# Replacements in an antibody Fv against a DUF7832 domain-containing protein

The target, a DUF7832 domain-containing protein (residues unprefixed): MKTHTDPVKYDAVDWHVGGDYPSDLGPQGGRTHIGMYLAWLVEKGLLANAFMDRYPNEVRQCRDHMIKGSQLLQECCDDVLVSEDMSEQGKAFSDFYYDELYLDDYVDTLDDEVLPSIYHVPDDWDSYETLRPVLEQRYQHWRQEQGLDD

The starting Fv (heavy chain H: and light chain L:, each numbered sequentially): VH: EVQLVQSGAEVKKPGESLKISCKGSGYTSRNDIIGWVRQMPGKGLEWMGDIFIFFNNITYSEKFKVQVTISADKSISTAYLQWSSLKASDTAMYYCARIDLQLMEGYPQVLAYWGQGTLVTVSS VL: DIVMTQTPLSLSVTPGQPASISCRSSQSLLYDGTINMLHWYLQKPGQSPQLLIYKASNRASGVPDRFSGSGSGTDFTLKISRVEAEDVGVYYCSQTLTVQITFGQGTKVEIK

The two are predicted to dock like this:
Amino acid sequence: MKTHTDPVKYDAVDWHVGGDYPSDLGPQGGRTHIGMYLAWLVEKGLLANAFMDRYPNEVRQCRDHMIKGSQLLQECCDDVLVSEDMSEQGKAFSDFYYDELYLDDYVDTLDDEVLPSIYHVPDDWDSYETLRPVLEQRYQHWRQEQGLDD
Amino acid sequence: EVQLVQSGAEVKKPGESLKISCKGSGYTSRNDIIGWVRQMPGKGLEWMGDIFIFFNNITYSEKFKVQVTISADKSISTAYLQWSSLKASDTAMYYCARIDLQLMEGYPQVLAYWGQGTLVTVSS
Amino acid sequence: DIVMTQTPLSLSVTPGQPASISCRSSQSLLYDGTINMLHWYLQKPGQSPQLLIYKASNRASGVPDRFSGSGSGTDFTLKISRVEAEDVGVYYCSQTLTVQITFGQGTKVEIK
């Protein structure tokens, strides 16, 4: 059983882009769902101090919607969503949420039967803003369960 | 902990169809990739392909991609291997295995957890 | 496809003695110039395969320290420092550098 201090990979673009990955998409289609979560971590201030110190301009640009979370993932995270880039609270929430619930919420919120695959969800801020309230609700509920809103 | 339970042994005739299953349990992660491996009687291991279940993203061995169909039902964490028309040369043991994504670098697969195997016998 | 060649194909060992199995690939298995995408499996008689060594030299969980892996690029070795009766079975190397995963032919280890 992994401890909460062990490094964890939550997702990686390379996990997706082999095999029957849609031939009409480049690696960008595998970045979309990961990038939206990363953009939300930026907005909630859930990144590690070391990460923010290393990439202060890119984090600010993502927070200001000047670059997408997928671009931050590619340029600053080597296409991997990993616990070392998160704050302690970011890691704790992601351990609870990302592996078990996030992908279901992403699909339930953004998948459309007219899309050829889930990888074809548009990587835009309108889609992010549709997803963001779901993430916020999950986070606030988790914080209440952990006693963090005393 | 992690368990992969495969469907039971099958005895079939040439030309019949078959679908065998591999159900995962003991984990809750949606990042779940299941591979299929063939072992012909007295022979070694041959990778057939794998499936990233939640995304329905399938990779086939070039040798097997026209011979079998890999699929899954994500609601029950189950992967399938299917033939439309069996041949006597399909007689083999078939294993499923779960990839340990924490051990991946890039996209290569390490088959960390194995099912018990499904023996398929095809004879006239 | 990357061809994996194991030697010997069969090995008969006195209990308590060392054993060594070689695996050679048709091309380098280095990923990013640093990580060898070479793994070892053991299939005991009547059982499913089990992961033994991953990335050339890392023991999988629960694998005794008498098993060790070494090598780089195209030449790899699995060593058993003191063979025990429970170590009988067929050992396979496997590469995962490419999408098309391949296995060696297997090395059958028997107790003499």

All structures and binding effects described here are computed rather than measured.

## H:F54Y and H:M104H

After H:F54Y and H:M104H, the binder is predicted to show a large loss in affinity relative to the starting design, which remains the parent. In CDR-H2, H:F54 lies against target L103, D104 and V107, whereas tyrosine loses V107. In CDR-H3, histidine keeps the backbone hydrogen bond to K9 but gives up the methionine's contact with W15. Both replacements bring polar groups to largely nonpolar contacts, and either could be responsible.

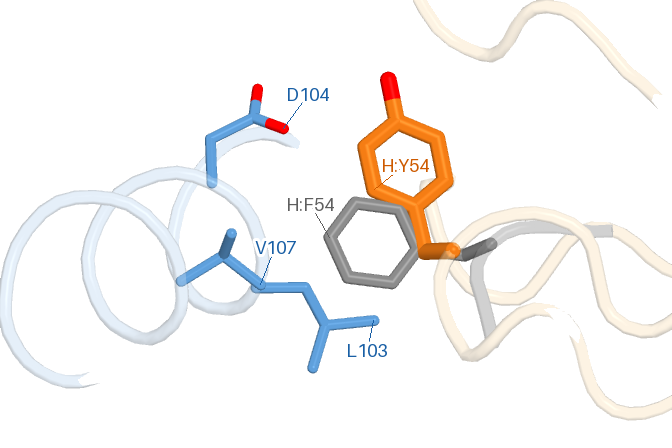
H:F54Y beside L103, D104 and V107, with the old side chain gray, the new one orange and target residues blue. Each close-up shows one of several predicted models, with close polar atoms joined by dashes; the text follows the consensus of the predictions, so the two can differ.

## H:L101T and H:Y107T

Applied together, H:L101T and H:Y107T are predicted to benefit binding, and this variant becomes the parent. Threonine at H:101 preserves the leucine's contact with W15, while threonine at H:107 no longer steadily reaches D14. The contacts do not explain the gain, though they suggest that neither CDR-H3 position needs a large side chain.

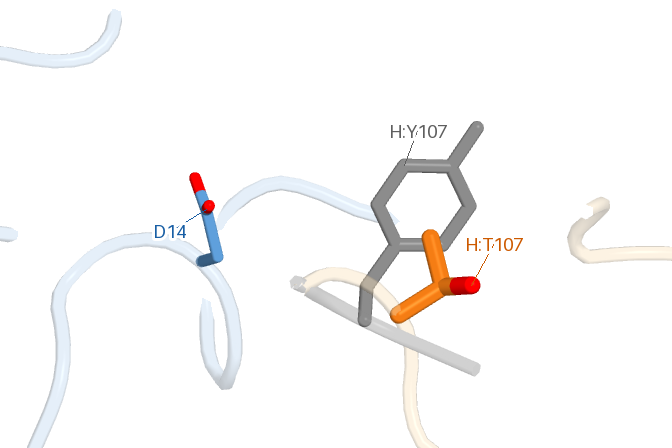
H:Y107T beside target D14.

## H:P108A

Computed against the parent, H:P108A is positive for binding and is carried forward. Neither proline nor alanine makes a lasting target contact from this CDR-H3 position. Proline restricts the backbone, so its removal may let the loop settle more favorably, but the contacts offer no direct explanation.

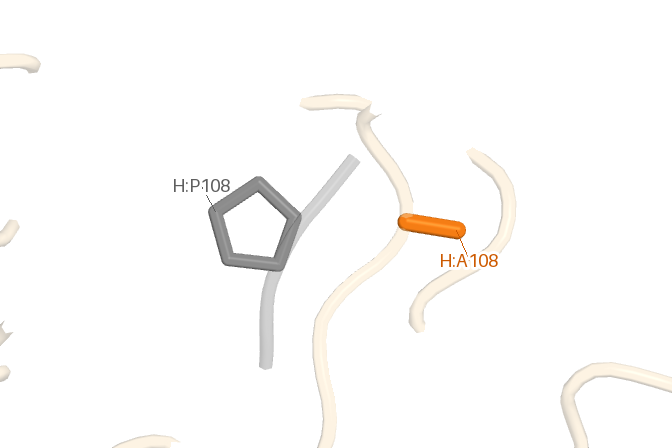
H:P108A, with the old binder laid onto the new pose and no target residue near enough to draw.

## H:S29K and H:N56D

With H:S29K and H:N56D, the binder is expected to lose affinity, so the parent stands. Lysine in CDR-H1 rests against D99 as serine does, without forming a salt bridge. H:56 still only grazes D20, but now places a negative charge near that acidic residue. Elsewhere, H:N31 loses its packing against W15. Either repulsion or the lost packing could contribute.

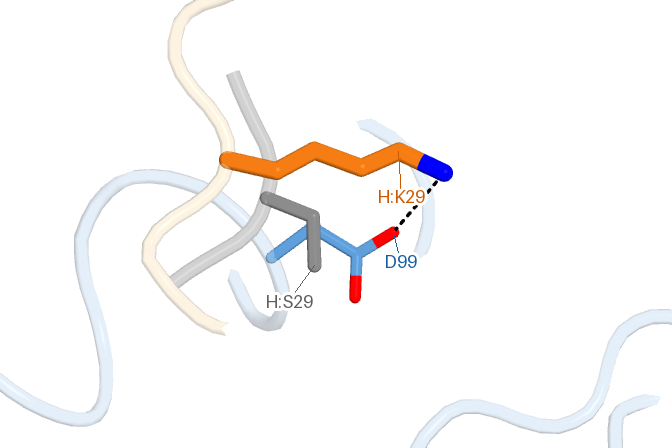
H:S29K beside target D99.

## H:S29Y, H:F52L and H:F54L

The combination of H:S29Y, H:F52L and H:F54L is predicted to be strongly detrimental and is not kept. Tyrosine maintains the contact with D99. Leucine at H:52 keeps H16 but loses W15, and leucine at H:54 retains only L103, leaving D104 and V107.

The backbone hydrogen bond between H:R30 and D99 also disappears, as do bonds from H:N57 to G18 and H:I58 to D20. New contacts of H:R30 with E100 and H:N57 with Y119 apparently do not compensate. A poorer fit along the helical surface from D99 to V107 is plausible, although no single replacement is isolated.

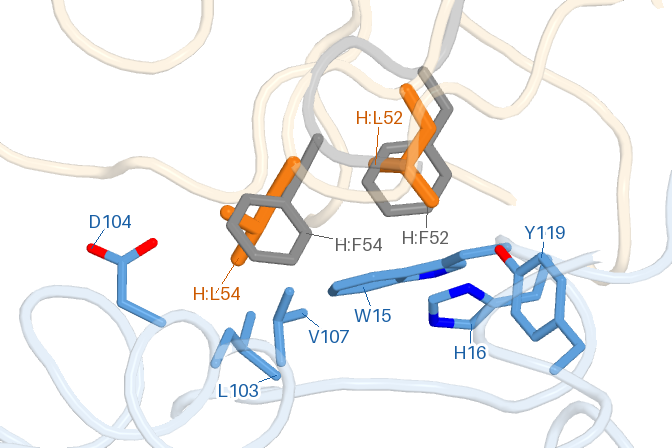
H:F54L and H:F52L among target W15, H16, L103, D104, V107 and Y119.

## H:I58T and H:M104R

The computed outcome of H:I58T with H:M104R is negative for binding, leaving the parent unchanged. Threonine keeps the main-chain pairing with D20, in a target loop, but loses a further backbone hydrogen bond to it. Arginine preserves the contacts with K9 and W15, although its charge may suit the neighborhood of K9 less well than neutral methionine. The decline comes despite an added hydrogen bond from H:N31 to D99 and a salt bridge from H:E105 to K9.

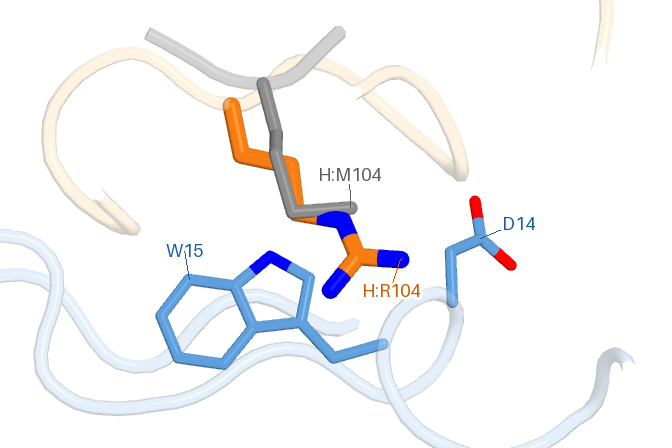
H:M104R beside target D14 and W15.

## H:F52L, H:Q109K and L:T96S

After H:F52L, H:Q109K and L:T96S, the binder shows a predicted gain in affinity, and all three enter the parent. Leucine again keeps H16 and releases W15, while the other two positions make no stable target contact before or after. Around them, H:R30 gains contact with E100, H:N31 hydrogen-bonds to D11, and H:N57 exchanges its bond to the G18 backbone for one to Y119.

This adjustment may underlie the gain, which belongs to the set as a whole. The aromatic ring at H:52 appears dispensable, which shifts suspicion for the earlier large loss toward H:F54L or H:S29Y.

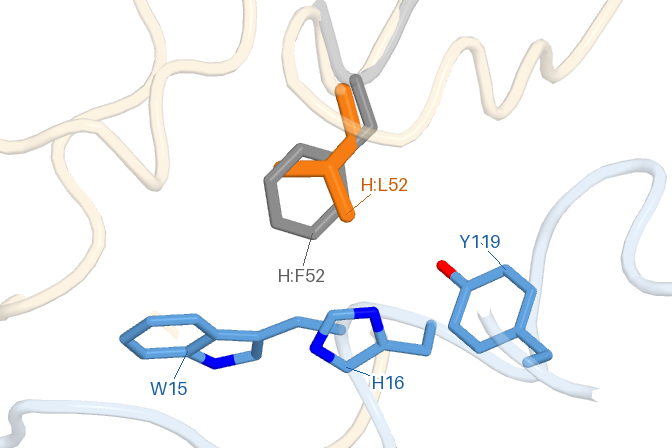
H:F52L beside target W15, H16 and Y119.

## H:I58H

Applied to this parent, H:I58H is predicted to be neutral and is not adopted. Histidine retains the isoleucine's backbone hydrogen bonds to D20 and adds a side-chain bond and packing with the same residue. The cost of taking water away from these polar groups may cancel the benefit.

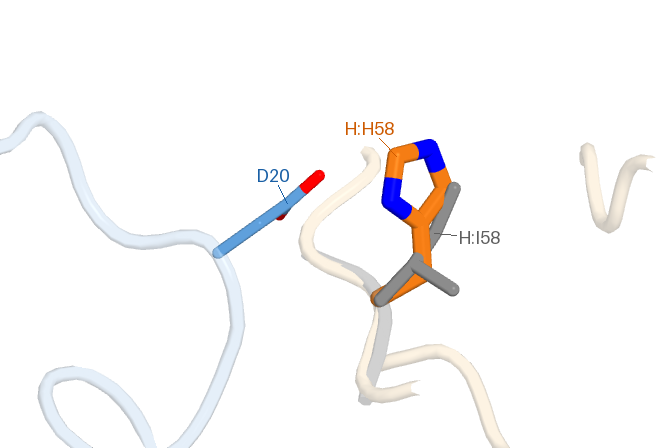
H:I58H beside target D20.

## H:T28D, H:R30A and H:F54M

Modelled against the parent, H:T28D, H:R30A and H:F54M are together negative for binding and are set aside. Where threonine lies against E100, aspartate only brushes D99 and E100. Alanine keeps the backbone bond to D99 and touches L103, but forfeits the arginine's contact with E100 and salt bridge to D104. Both changes make CDR-H1 more negative opposite an acidic surface, which is probably unfavorable.

Methionine, like tyrosine and leucine at H:54, misses V107. H:F55 picks up Y106 and V107, but H:L52 loses H16 and H:I58 loses a bond to D20.

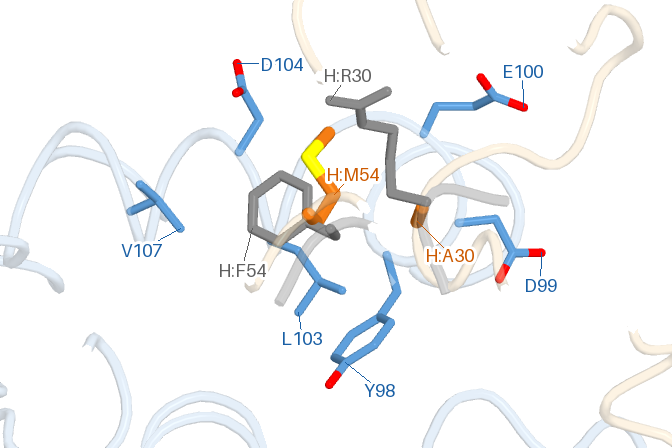
H:R30A and H:F54M among target Y98, D99, E100, L103, D104 and V107.

## H:T101P and L:V99I

After H:T101P and L:V99I, affinity is expected to fall, and the parent is retained. Proline meets W15 as threonine does, and L:99 has no steady contact in either form. H:N57 switches from Y119 back to G18. Proline may constrain CDR-H3 unfavorably, but the direct contacts leave the loss unexplained.

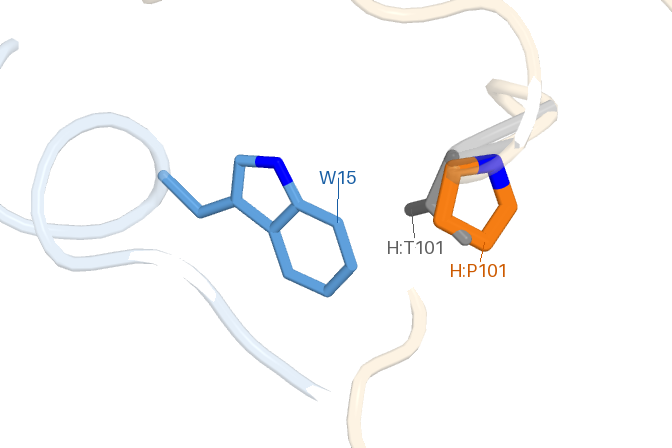
H:T101P beside target W15.

## H:T28R and L:V99N

The pair H:T28R and L:V99N is predicted to be neutral for binding, so neither is kept. Arginine preserves the contact with E100 and adds a salt bridge, while L:99 still does not engage the target. Salt bridges open to water often yield little, which may apply here. H:N57 again moves from Y119 to G18, so that switch does not by itself signal a loss.

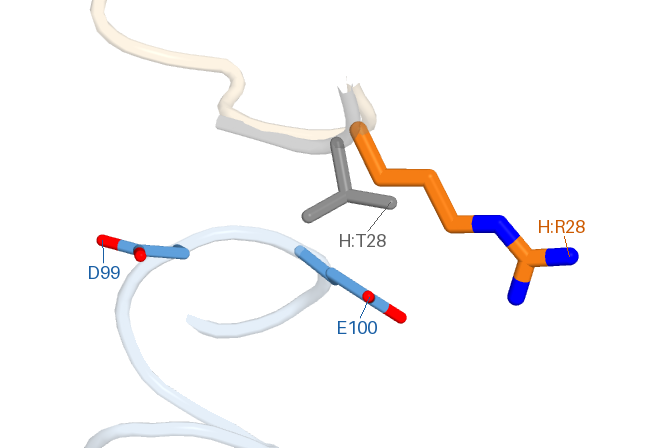
H:T28R beside target D99 and E100.

## H:T107V

The computed outcome of H:T107V is flat for binding, and threonine stays. In the current parent H:T107 does touch D14, and the similarly shaped valine does the same. The threonine hydroxyl therefore seems to contribute little.

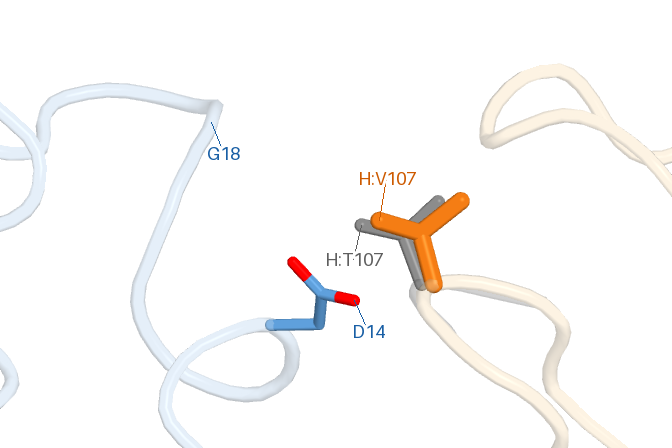
H:T107V beside target D14 and G18.

## H:L52F, H:I58T and H:M104W

With H:L52F, H:I58T and H:M104W, the binder is predicted to lose affinity relative to the parent, which stands. Phenylalanine regains W15, threonine trades a backbone bond to D20 for a side-chain bond, and tryptophan keeps the contacts with K9 and W15. H:N57 bonds to the backbone of G18 and Y21 instead of Y119, while H:N31 loses D11 and H:T107 loses D14. Larger rings around W15 may displace their neighbors, although H:I58T could also contribute.

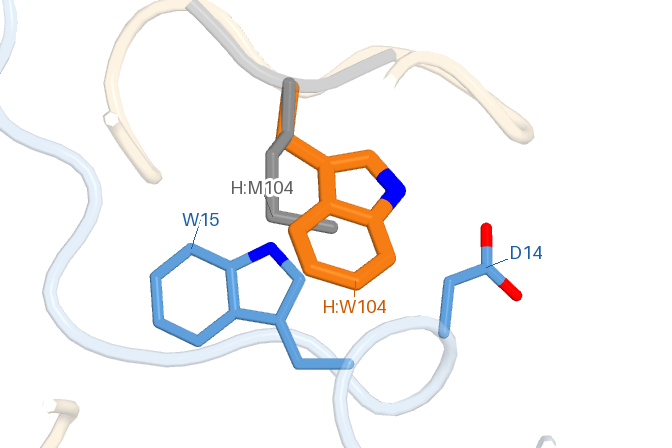
H:M104W beside target D14 and W15.

## H:E105G

Applied alone, H:E105G is predicted to be strongly detrimental and is not kept. The glutamate, which forms a salt bridge with K9 in the starting design, only skims it in the parent, and glycine makes no lasting contact. So faint a contact does not explain so large an effect. Lost long-range attraction to K9 or a more flexible CDR-H3 are possible reasons.

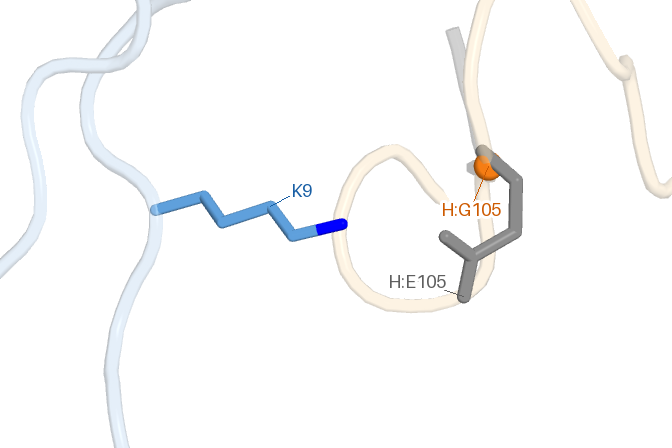
H:E105G beside target K9.

## The design with H:F52L, H:L101T, H:Y107T, H:P108A, H:Q109K and L:T96S

The best design of the series carries these six replacements. Its interface is modelled with confidence, and its predicted binding is far better than that of the start.

Its sequence: VH: EVQLVQSGAEVKKPGESLKISCKGSGYTSRNDIIGWVRQMPGKGLEWMGDILIFFNNITYSEKFKVQVTISADKSISTAYLQWSSLKASDTAMYYCARIDTQLMEGTAKVLAYWGQGTLVTVSS VL: DIVMTQTPLSLSVTPGQPASISCRSSQSLLYDGTINMLHWYLQKPGQSPQLLIYKASNRASGVPDRFSGSGSGTDFTLKISRVEAEDVGVYYCSQSLTVQITFGQGTKVEIK

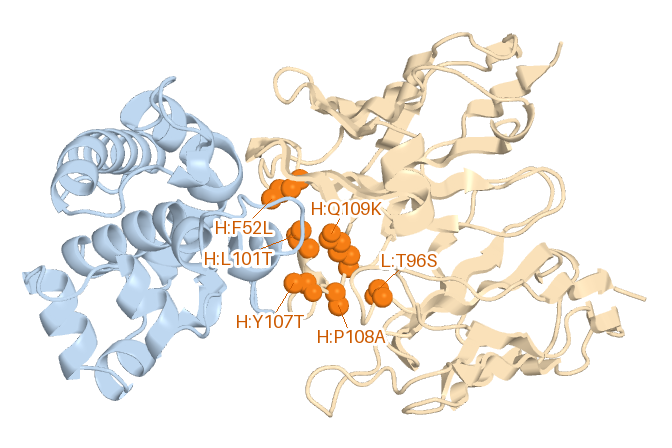
The final complex, with the target pale blue, the binder pale orange and side chains that differ from the start as orange spheres.

The predictions favor an interface carried by the heavy chain. Opposite the acidic D99, E100 and D104, they favor arginine at H:30, although extra positive charge at H:28 or H:29 brings no evident benefit. Phenylalanine at H:54 covers L103 and V107, and every variant replacing it fares worse, always alongside other changes. H:F55, never varied, lies against H16, H33, L103, I118 and Y119. Hydrogen bonds come from the likewise unvaried H:N31, H:N57 and H:Q102, and from the backbone of H:58, where isoleucine and histidine serve equally.

Around D14, W15 and H16, the predictions favor moderate or small side chains: leucine at H:52, threonine at H:101, methionine at H:104, and threonine or valine at H:107. Single replacements give the clearest support to alanine over proline at H:108 and glutamate over glycine at H:105. On the weaker evidence of combined replacements, the features to avoid are added negative charge facing D20 or E100, proline at H:101, and a charged or aromatic side chain at H:104.